# Minibinder variants against a bacterial death-on-curing family toxin

The target was a bacterial type II toxin-antitoxin system death-on-curing family toxin.

Target sequence: MTNRTEPRWVGEPTALALHDRQLAEHGGPSGIRDAGMLGSALARAVNQWSYGEDDLCALAAAYAFGLTRNHPFADGNKRTAWVTARLFLRKNGLSLSFEELDAIRTVERLAADELSEDELADWFRQHLA

Starting binder sequence: SKEFERFIESLSRLVRREFFEGERIPDPKGIAREYLKEAQRFMDDFHEKNPQLQPDYDVFMDIYLLAKEDLENPDFWALFINVLRKVLRKLQ

Modelled complex:
């Protein structure tokens, strides 16, 4: 019998703290545009796990995609999404190893809607330390 | 606690000098690690004694994980200081 270990999730208080810092550093409109959309964005990974997804990199990508797709904040959604996904991996014992230029380019593609959820999951898999 | 308040002020001063005013200090990563250890010591003690601080402790531990991997990131240190100041206010 296979015993699935539930991942350690990133919750709303942490996502809000990360987003507040992004606004203070980079500017932009403050506040939550839709609090229900924030909850739905954070639930995406939990729902995928409940459907049988065990790949932590896929779940990390679900965090990033949910935050960018649902647009719960007035600004900074994609940057918050990037840090949230990295944090999720770290909370679950995985670290990323990447060159700074590659990370900058990946964040830019995520922000420009030029990176799919599956492509981001692949990127995470390719850069596990 | 006066010790905790002084710790927060010391950390705030270091972060301002190191990351925003361009002051170079010896072994900045080593110093950062010592501040992380001391912050964790305070937060572990407060968490054990104050159940109402559980959400603040959870956020602190999340930011701690990010900071351990990027000790010279001023965004993570600013988050650290904000969490610690919130805790200080709740303890007063």
């Amino acid at each position: 019998m296979t015993n699935r270990t539930e991942p350690r999730w990133v919750g709303e208080p942490t996502a809000l703290a990360l987003h507040d810092r992004q606004l203070a550093e980079h500017g932009g409109p403050s506040g939550i545009r839709d609090a229900g959309m924030l909850g739905s964005a954070l639930a995406r990974a939990v729902n995928q796990w409940s459907y049988g997804e065990d790949d932590l990199c896929a779940l990390a990508a679900a965090y990033a995609f949910g935050l960018t797709r649902n647009h719960p904040f007035a600004d900074g959604n994609k940057r918050t999404a990037w840090v949230t996904a990295r944090l999720f991996l770290r909370k679950n014992g995985l670290s990323l190893s990447f060159e700074e230029l590659d990370a900058i380019r990946t964040v830019e593609r995520l922000a420009a809607d030029e990176l799919s959820e599956d492509e981001l999951a692949d990127w995470f898999r390719q850069h596990l330390a | 606690s006066k010790e905790f308040e002084r710790f927060i002020e010391s950390l705030s001063r270091l972060v301002r000098r190191e990351f925003f005013e361009g002051e170079r200090i010896p072994d900045p990563k080593g110093i950062a690690r010592e501040y992380l250890k001391e912050a964790q010591r305070f937060m572990d003690d407060f968490h054990e004694k104050n159940p109402q601080l559980q959400p603040d402790y959870d956020v602190f531990m999340d930011i701690y994980l990010l900071a351990k991997e990027d000790l010279e990131n001023p965004d993570f240190w600013a988050l650290f200081i904000n969490v610690l100041r919130k805790v200080l206010r709740k303890l007063q």

All structures and changes in binding described here were computed, and none was measured.

1. I63->E + L66->F. This mutant was far less likely to bind, by the model, than the starting design, which remained the baseline. In binder helix 3, L66 had rested against target V83 and L87, while I63 had grazed target L18. The mutant could not be placed reliably, so its contacts were unknown. A charge near leucine or a bulky ring in place of L66 might have disturbed this nonpolar patch, but the two effects could not be separated.

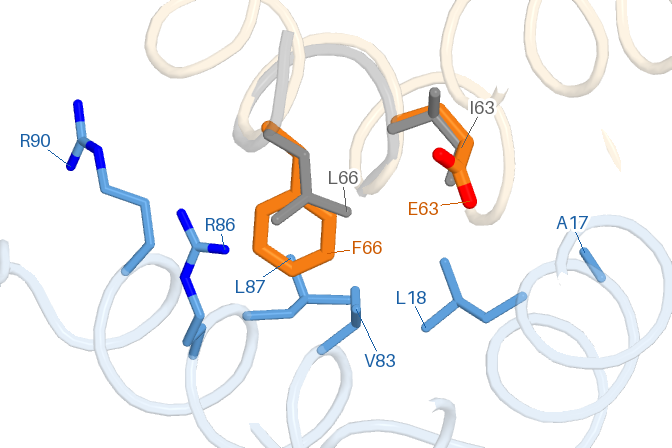
I63->E + L66->F overlaid on the baseline pose near target L18, V83 and L87, with old side chains gray, new ones orange and target residues blue. Dashes in these pictures mark polar contacts in a single prediction; the text goes by what most predictions agree on, which may be fewer bonds.

2. V59->M + L79->G. Predicted affinity was lower, and the pair was dropped. In helix 3, M59 kept valine's contact with target P13 and also reached T14. In helix 4, L79 had lain against target A17 and R21, whereas glycine only brushed A17. The binder shifted: among other changes, its D62 lost a hydrogen bond to target T14 and its D70 gained a salt bridge with target R86. Glycine removes packing surface and tends to destabilize helices, a plausible cause, though it was not tested alone.

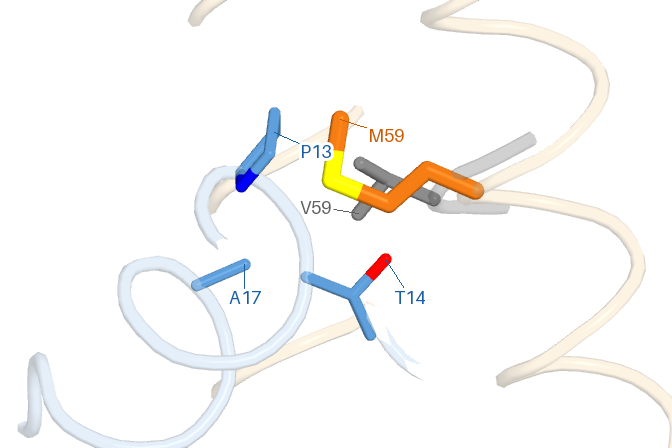
V59->M beside target P13, T14 and A17.

3. D62->N + L79->K. The result was expected to be a much weaker binder and was set aside. D62 in helix 3 had hydrogen-bonded to target T14, touched L87 and formed a salt bridge with K91, while binder L79 had met target A17 and R21. No dependable pose emerged for the mutant. Asparagine lacks the charge for that salt bridge, and lysine would bring a positive charge near target R21, so either mutation could have contributed.

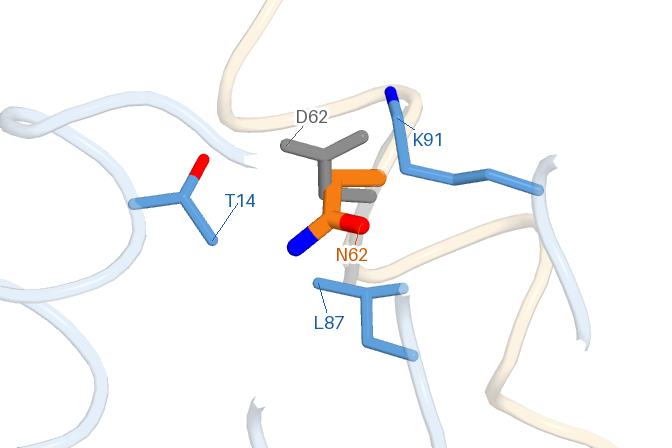
D62->N superimposed on the baseline pose, with target T14, L87 and K91.

4. K68->E. Predicted affinity rose, and this mutant became the baseline. K68 in helix 3 had held its positive charge close to target R90, and glutamate formed a salt bridge with that same arginine. Turning repulsion into attraction probably accounted for the gain, even though binder D75 stopped leaning on target R21.

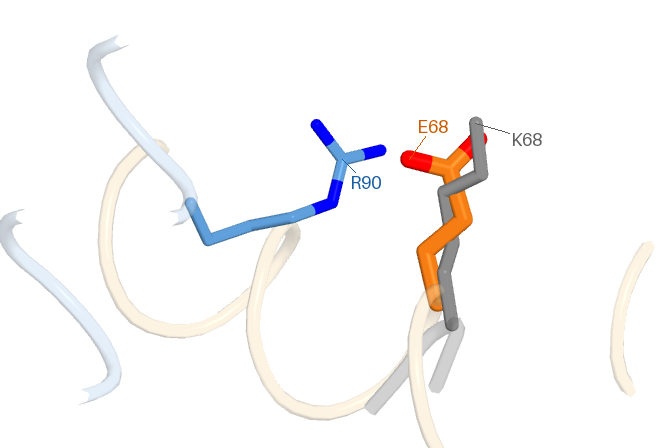
K68->E next to target R90.

5. A78->L. The mutant was about level with the baseline by the score, so alanine stayed. Both side chains at this helix 4 position touched target R21. Leucine found no additional partner, which suggested that there was room for its bulk but little use for it.

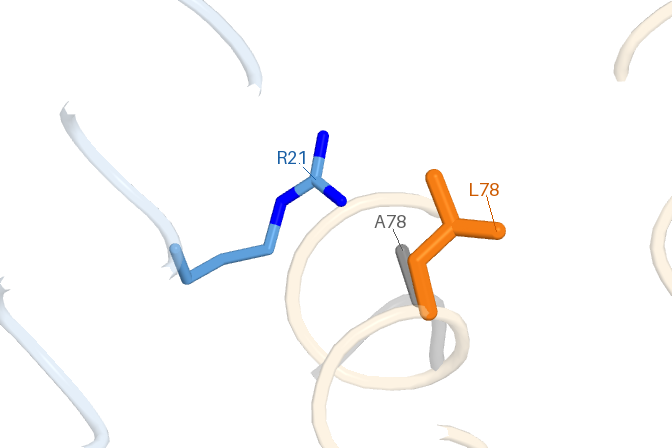
A78->L alongside target R21.

6. L66->Y. The model rated binding much less likely, and leucine was retained. L66 had sat against target V83 and L87, and the tyrosine mutant gave no trustworthy arrangement to compare. A large ring with a polar hydroxyl probably fitted this nonpolar site poorly. That made it plausible that phenylalanine had contributed to the loss in mutant 1, without clearing I63->E.

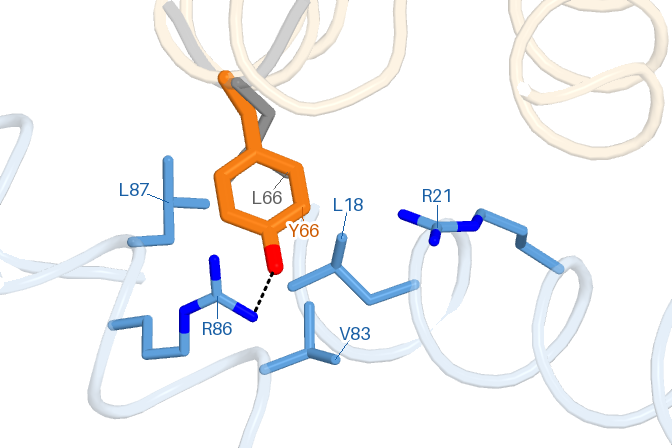
L66->Y among target L18, R21, V83, R86 and L87.

7. P55->E + N73->R. This pair was superior by the score, and both mutations joined K68->E in the baseline. Neither original residue had made a lasting contact with the target. E55 in helix 3 now met target P13, and R73 in the loop between helices 3 and 4 just reached target E100. Binder L65 traded contact with target R90 for L87, and binder D75 was no longer close to the like-charged target E25. Removing a helix proline or placing a positive charge near E100 might have helped, but neither was isolated.

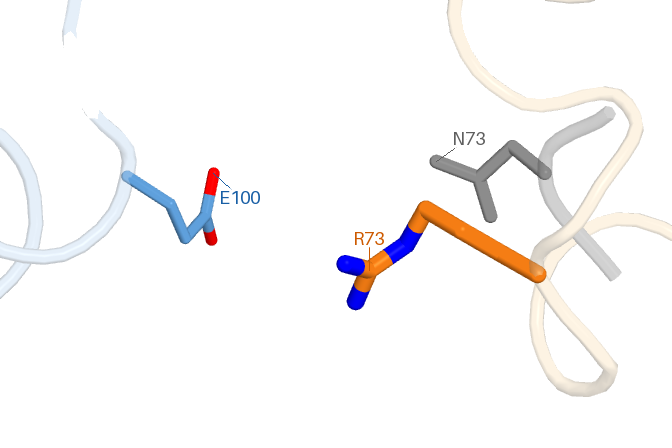
N73->R with target E100.

8. D70->V + A78->D. Predicted affinity fell sharply, and neither mutation was kept. D70 in helix 3 had formed a salt bridge with target R86, which valine only skimmed. Binder A78 had touched target R21, but aspartate there held no consistent contact. Binder R73 also came near the positive target R86. New contacts from binder L65 to target R90 and binder F76 to target V83 apparently did not compensate, and each mutation's share of the loss remained unknown.

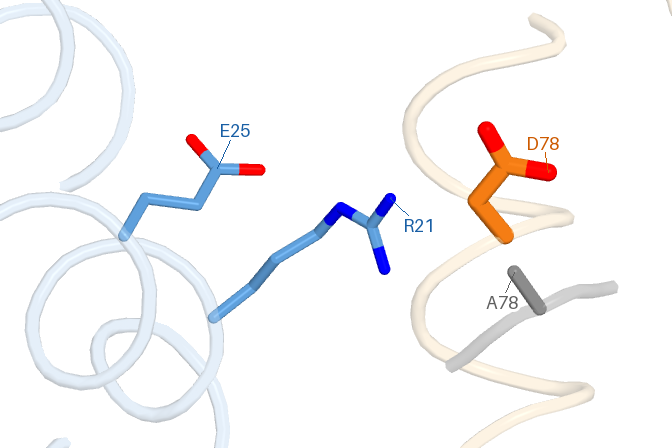
A78->D near target R21 and E25.

9. D70->W. A weaker binder was expected from this mutation, so the baseline stood. Tryptophan lay against target V83 and R86 but gave up aspartate's salt bridge with R86. Together with mutant 8, this suggested that the charge pair was worth more here than nonpolar contact.

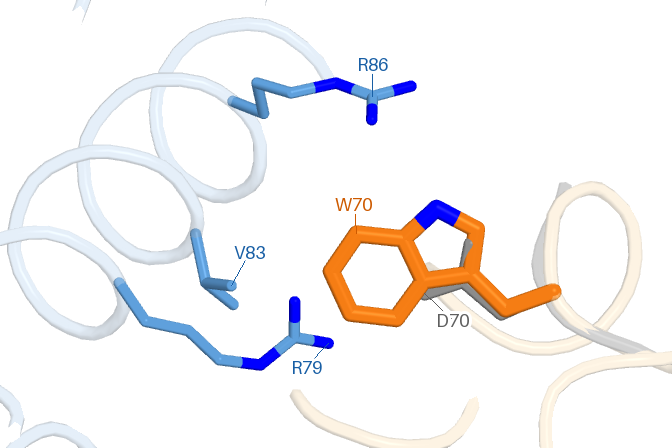
D70->W beside target R79, V83 and R86.

10. F20->I. Predicted affinity was essentially unchanged, and the mutation was not adopted. Neither side chain at this helix 1 position was in regular contact with the target, consistent with the neutral result.

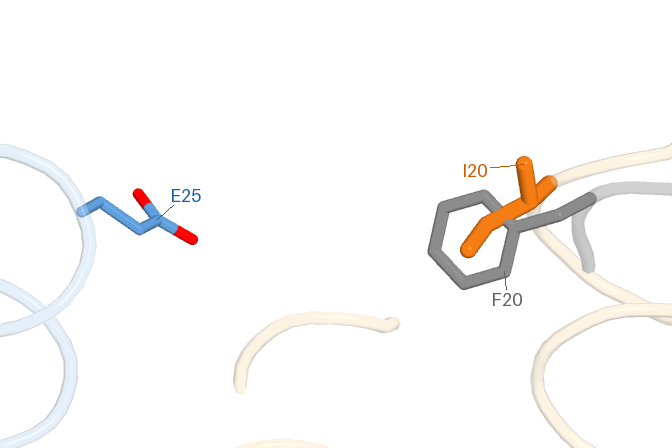
F20->I shown with target E25.

11. L79->T. By the model, this mutant was more likely to bind, and it became the baseline. Leucine in helix 4 had contacted target A17, L18 and R21. Threonine instead hydrogen-bonded to the backbone of target D20, and binder N82 also settled against D20 and hydrogen-bonded to it. A small side chain with a hydroxyl seemed to let helix 4 engage this target loop. The glycine and lysine tried earlier, each with a second mutation, offered no such short hydrogen-bonding group.

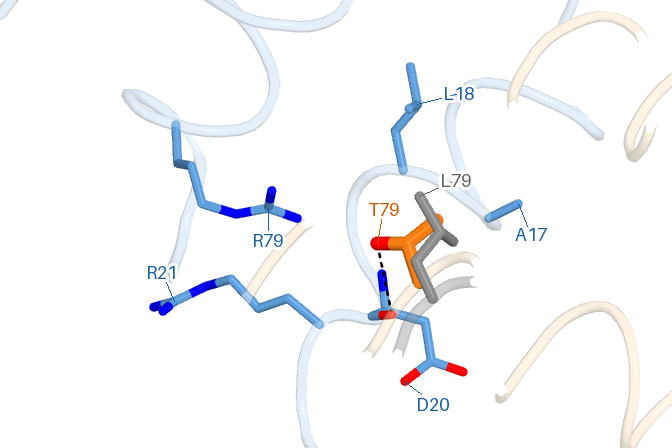
L79->T among target A17, L18, D20, R21 and R79.

12. E55->R. The mutant was expected to bind about as well as the baseline, which kept E55. Arginine touched target P13 just as glutamate had. Tolerance of a charge reversal implied that the sign of the charge mattered little at this position.

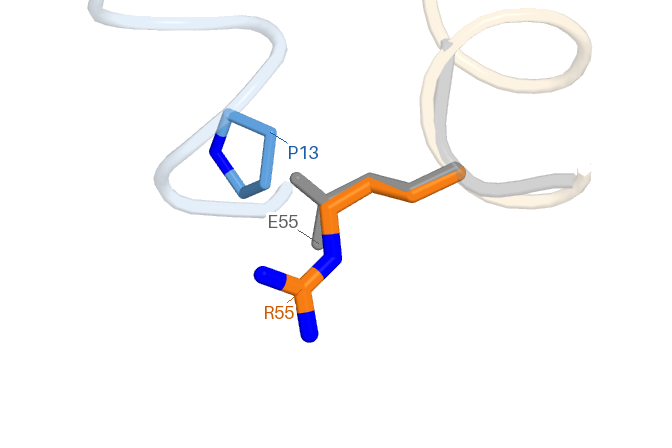
E55->R next to target P13.

13. E55->M + V59->L. This combination was far inferior by the score and was discarded. Both original helix 3 residues had touched target P13, and neither replacement did. M55 had no stable partner, while L59 kept target T14 and extended to A17. Binder L66 gained contact with target V83, but binder N82 lost its packing and hydrogen bond with target D20. Uncovering P13 and loosening the hold on the loop may explain the drop, which could not be assigned to one mutation.

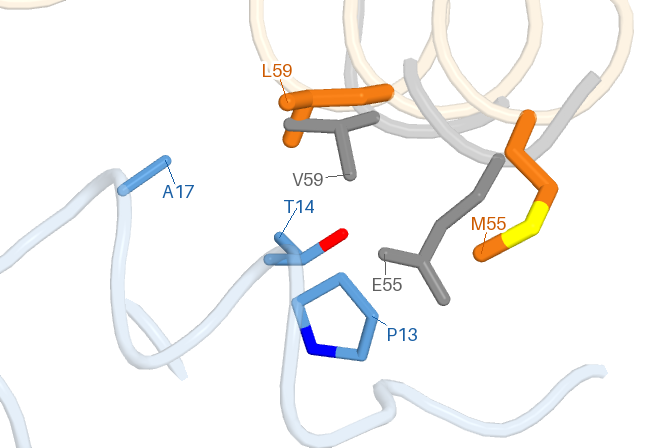
E55->M + V59->L with target P13, T14 and A17.

14. R73->K. The modelled likelihood of binding hardly moved, and arginine stayed. In the current baseline, this binder loop residue formed a salt bridge with target E100, whereas lysine sat near the like-charged target R86. The exchange looked unfavorable, so the contacts did not explain the neutral outcome.

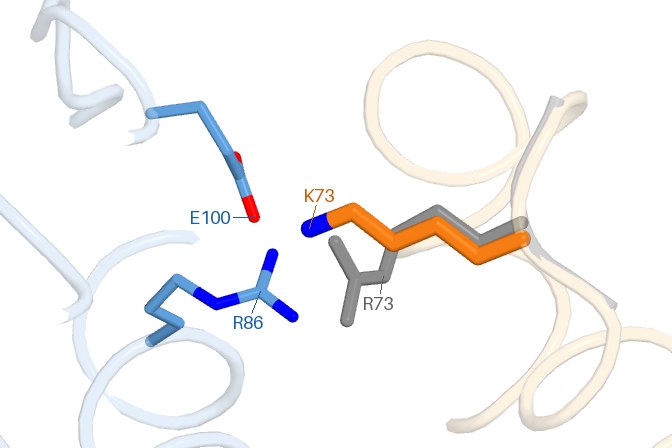
R73->K shown with target R86 and E100.

15. D75->W + N82->H. Predicted affinity was lower, and both helix 4 mutations were left behind. Binder D75 had touched target R21 and formed a salt bridge with target R79, while tryptophan lay against target E25 and V83. Binder N82 had hydrogen-bonded to target D20 and to the backbone of D20 and Q22, while histidine made only glancing contact with D20 and R21. Binder L66 gained contact with target V83, but binder E69 lost its salt bridge to target R90. The lost polar interactions probably outweighed the added packing.

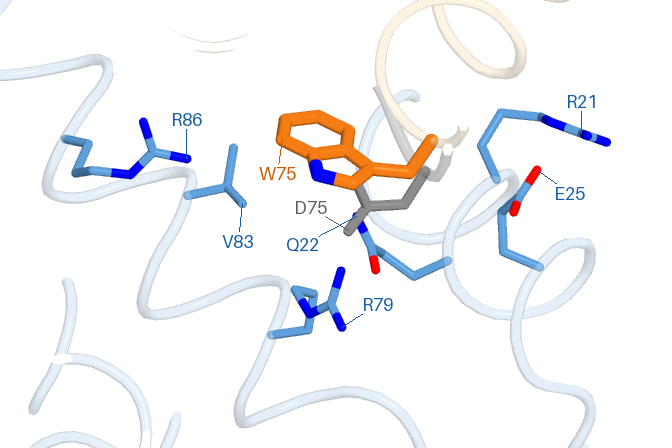
D75->W amid target R21, E25, R79 and V83.

16. E9->K. The mutant was comparable to the baseline by the score and was not carried forward. Neither glutamate nor lysine at this helix 1 position engaged the target, which probably explained why reversing the charge made little difference.

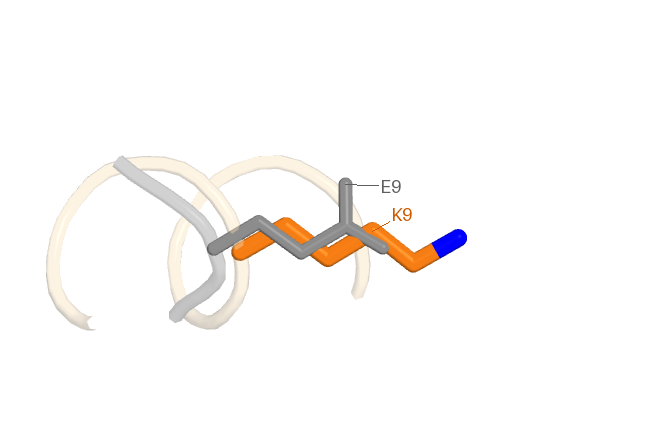
E9->K on the binder, with no target residue near enough to be drawn.

The best design was mutant 11, which carried P55->E + K68->E + N73->R + L79->T. It was expected to be a far stronger binder than the starting design, and its interface was predicted with confidence.

Final binder sequence: SKEFERFIESLSRLVRREFFEGERIPDPKGIAREYLKEAQRFMDDFHEKNPQLQEDYDVFMDIYLLAEEDLERPDFWATFINVLRKVLRKLQ

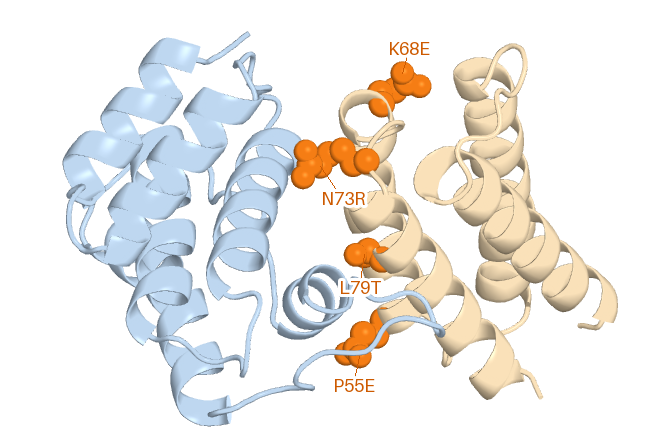
The whole final complex, with the target pale blue, the binder pale orange and side chains that differ from the start as orange spheres.

The predictions favored a binder that met this target with helices 3 and 4. Helix 3 supplied aliphatic side chains: V59 against target P13 and T14, I63 against target L18, and L65 and L66 against target L87. Binder position 55 also covered target P13, with glutamate and arginine serving about equally. Around this patch, the model preferred acidic residues facing the target's basic ones, pairing binder D62 with target K91, E69 with R86 and R90, and D70 with R86. Glutamate was also favored over lysine at binder position 68, although its salt bridge with target R90 was not among the final contacts.

On helix 4, the predictions favored short polar side chains. Binder T79 hydrogen-bonded to target D20, binder N82 to target D20 and Q22, and binder D75 paired with target R79. The substitutions tried at binder positions 9 and 20, lysine at 73 and leucine at 78 made little predicted difference.

The clearest things to avoid, by the model, were tyrosine at binder position 66 and tryptophan in place of the acid at 70. Evidence from paired mutations, which was less specific, also argued against phenylalanine at 66, an acid at 63 or 78, glycine or lysine at 79, removing the charge at 62, 70 or 75, and changes that gave up contact with target P13 or the hydrogen bonds to the target's D20 loop.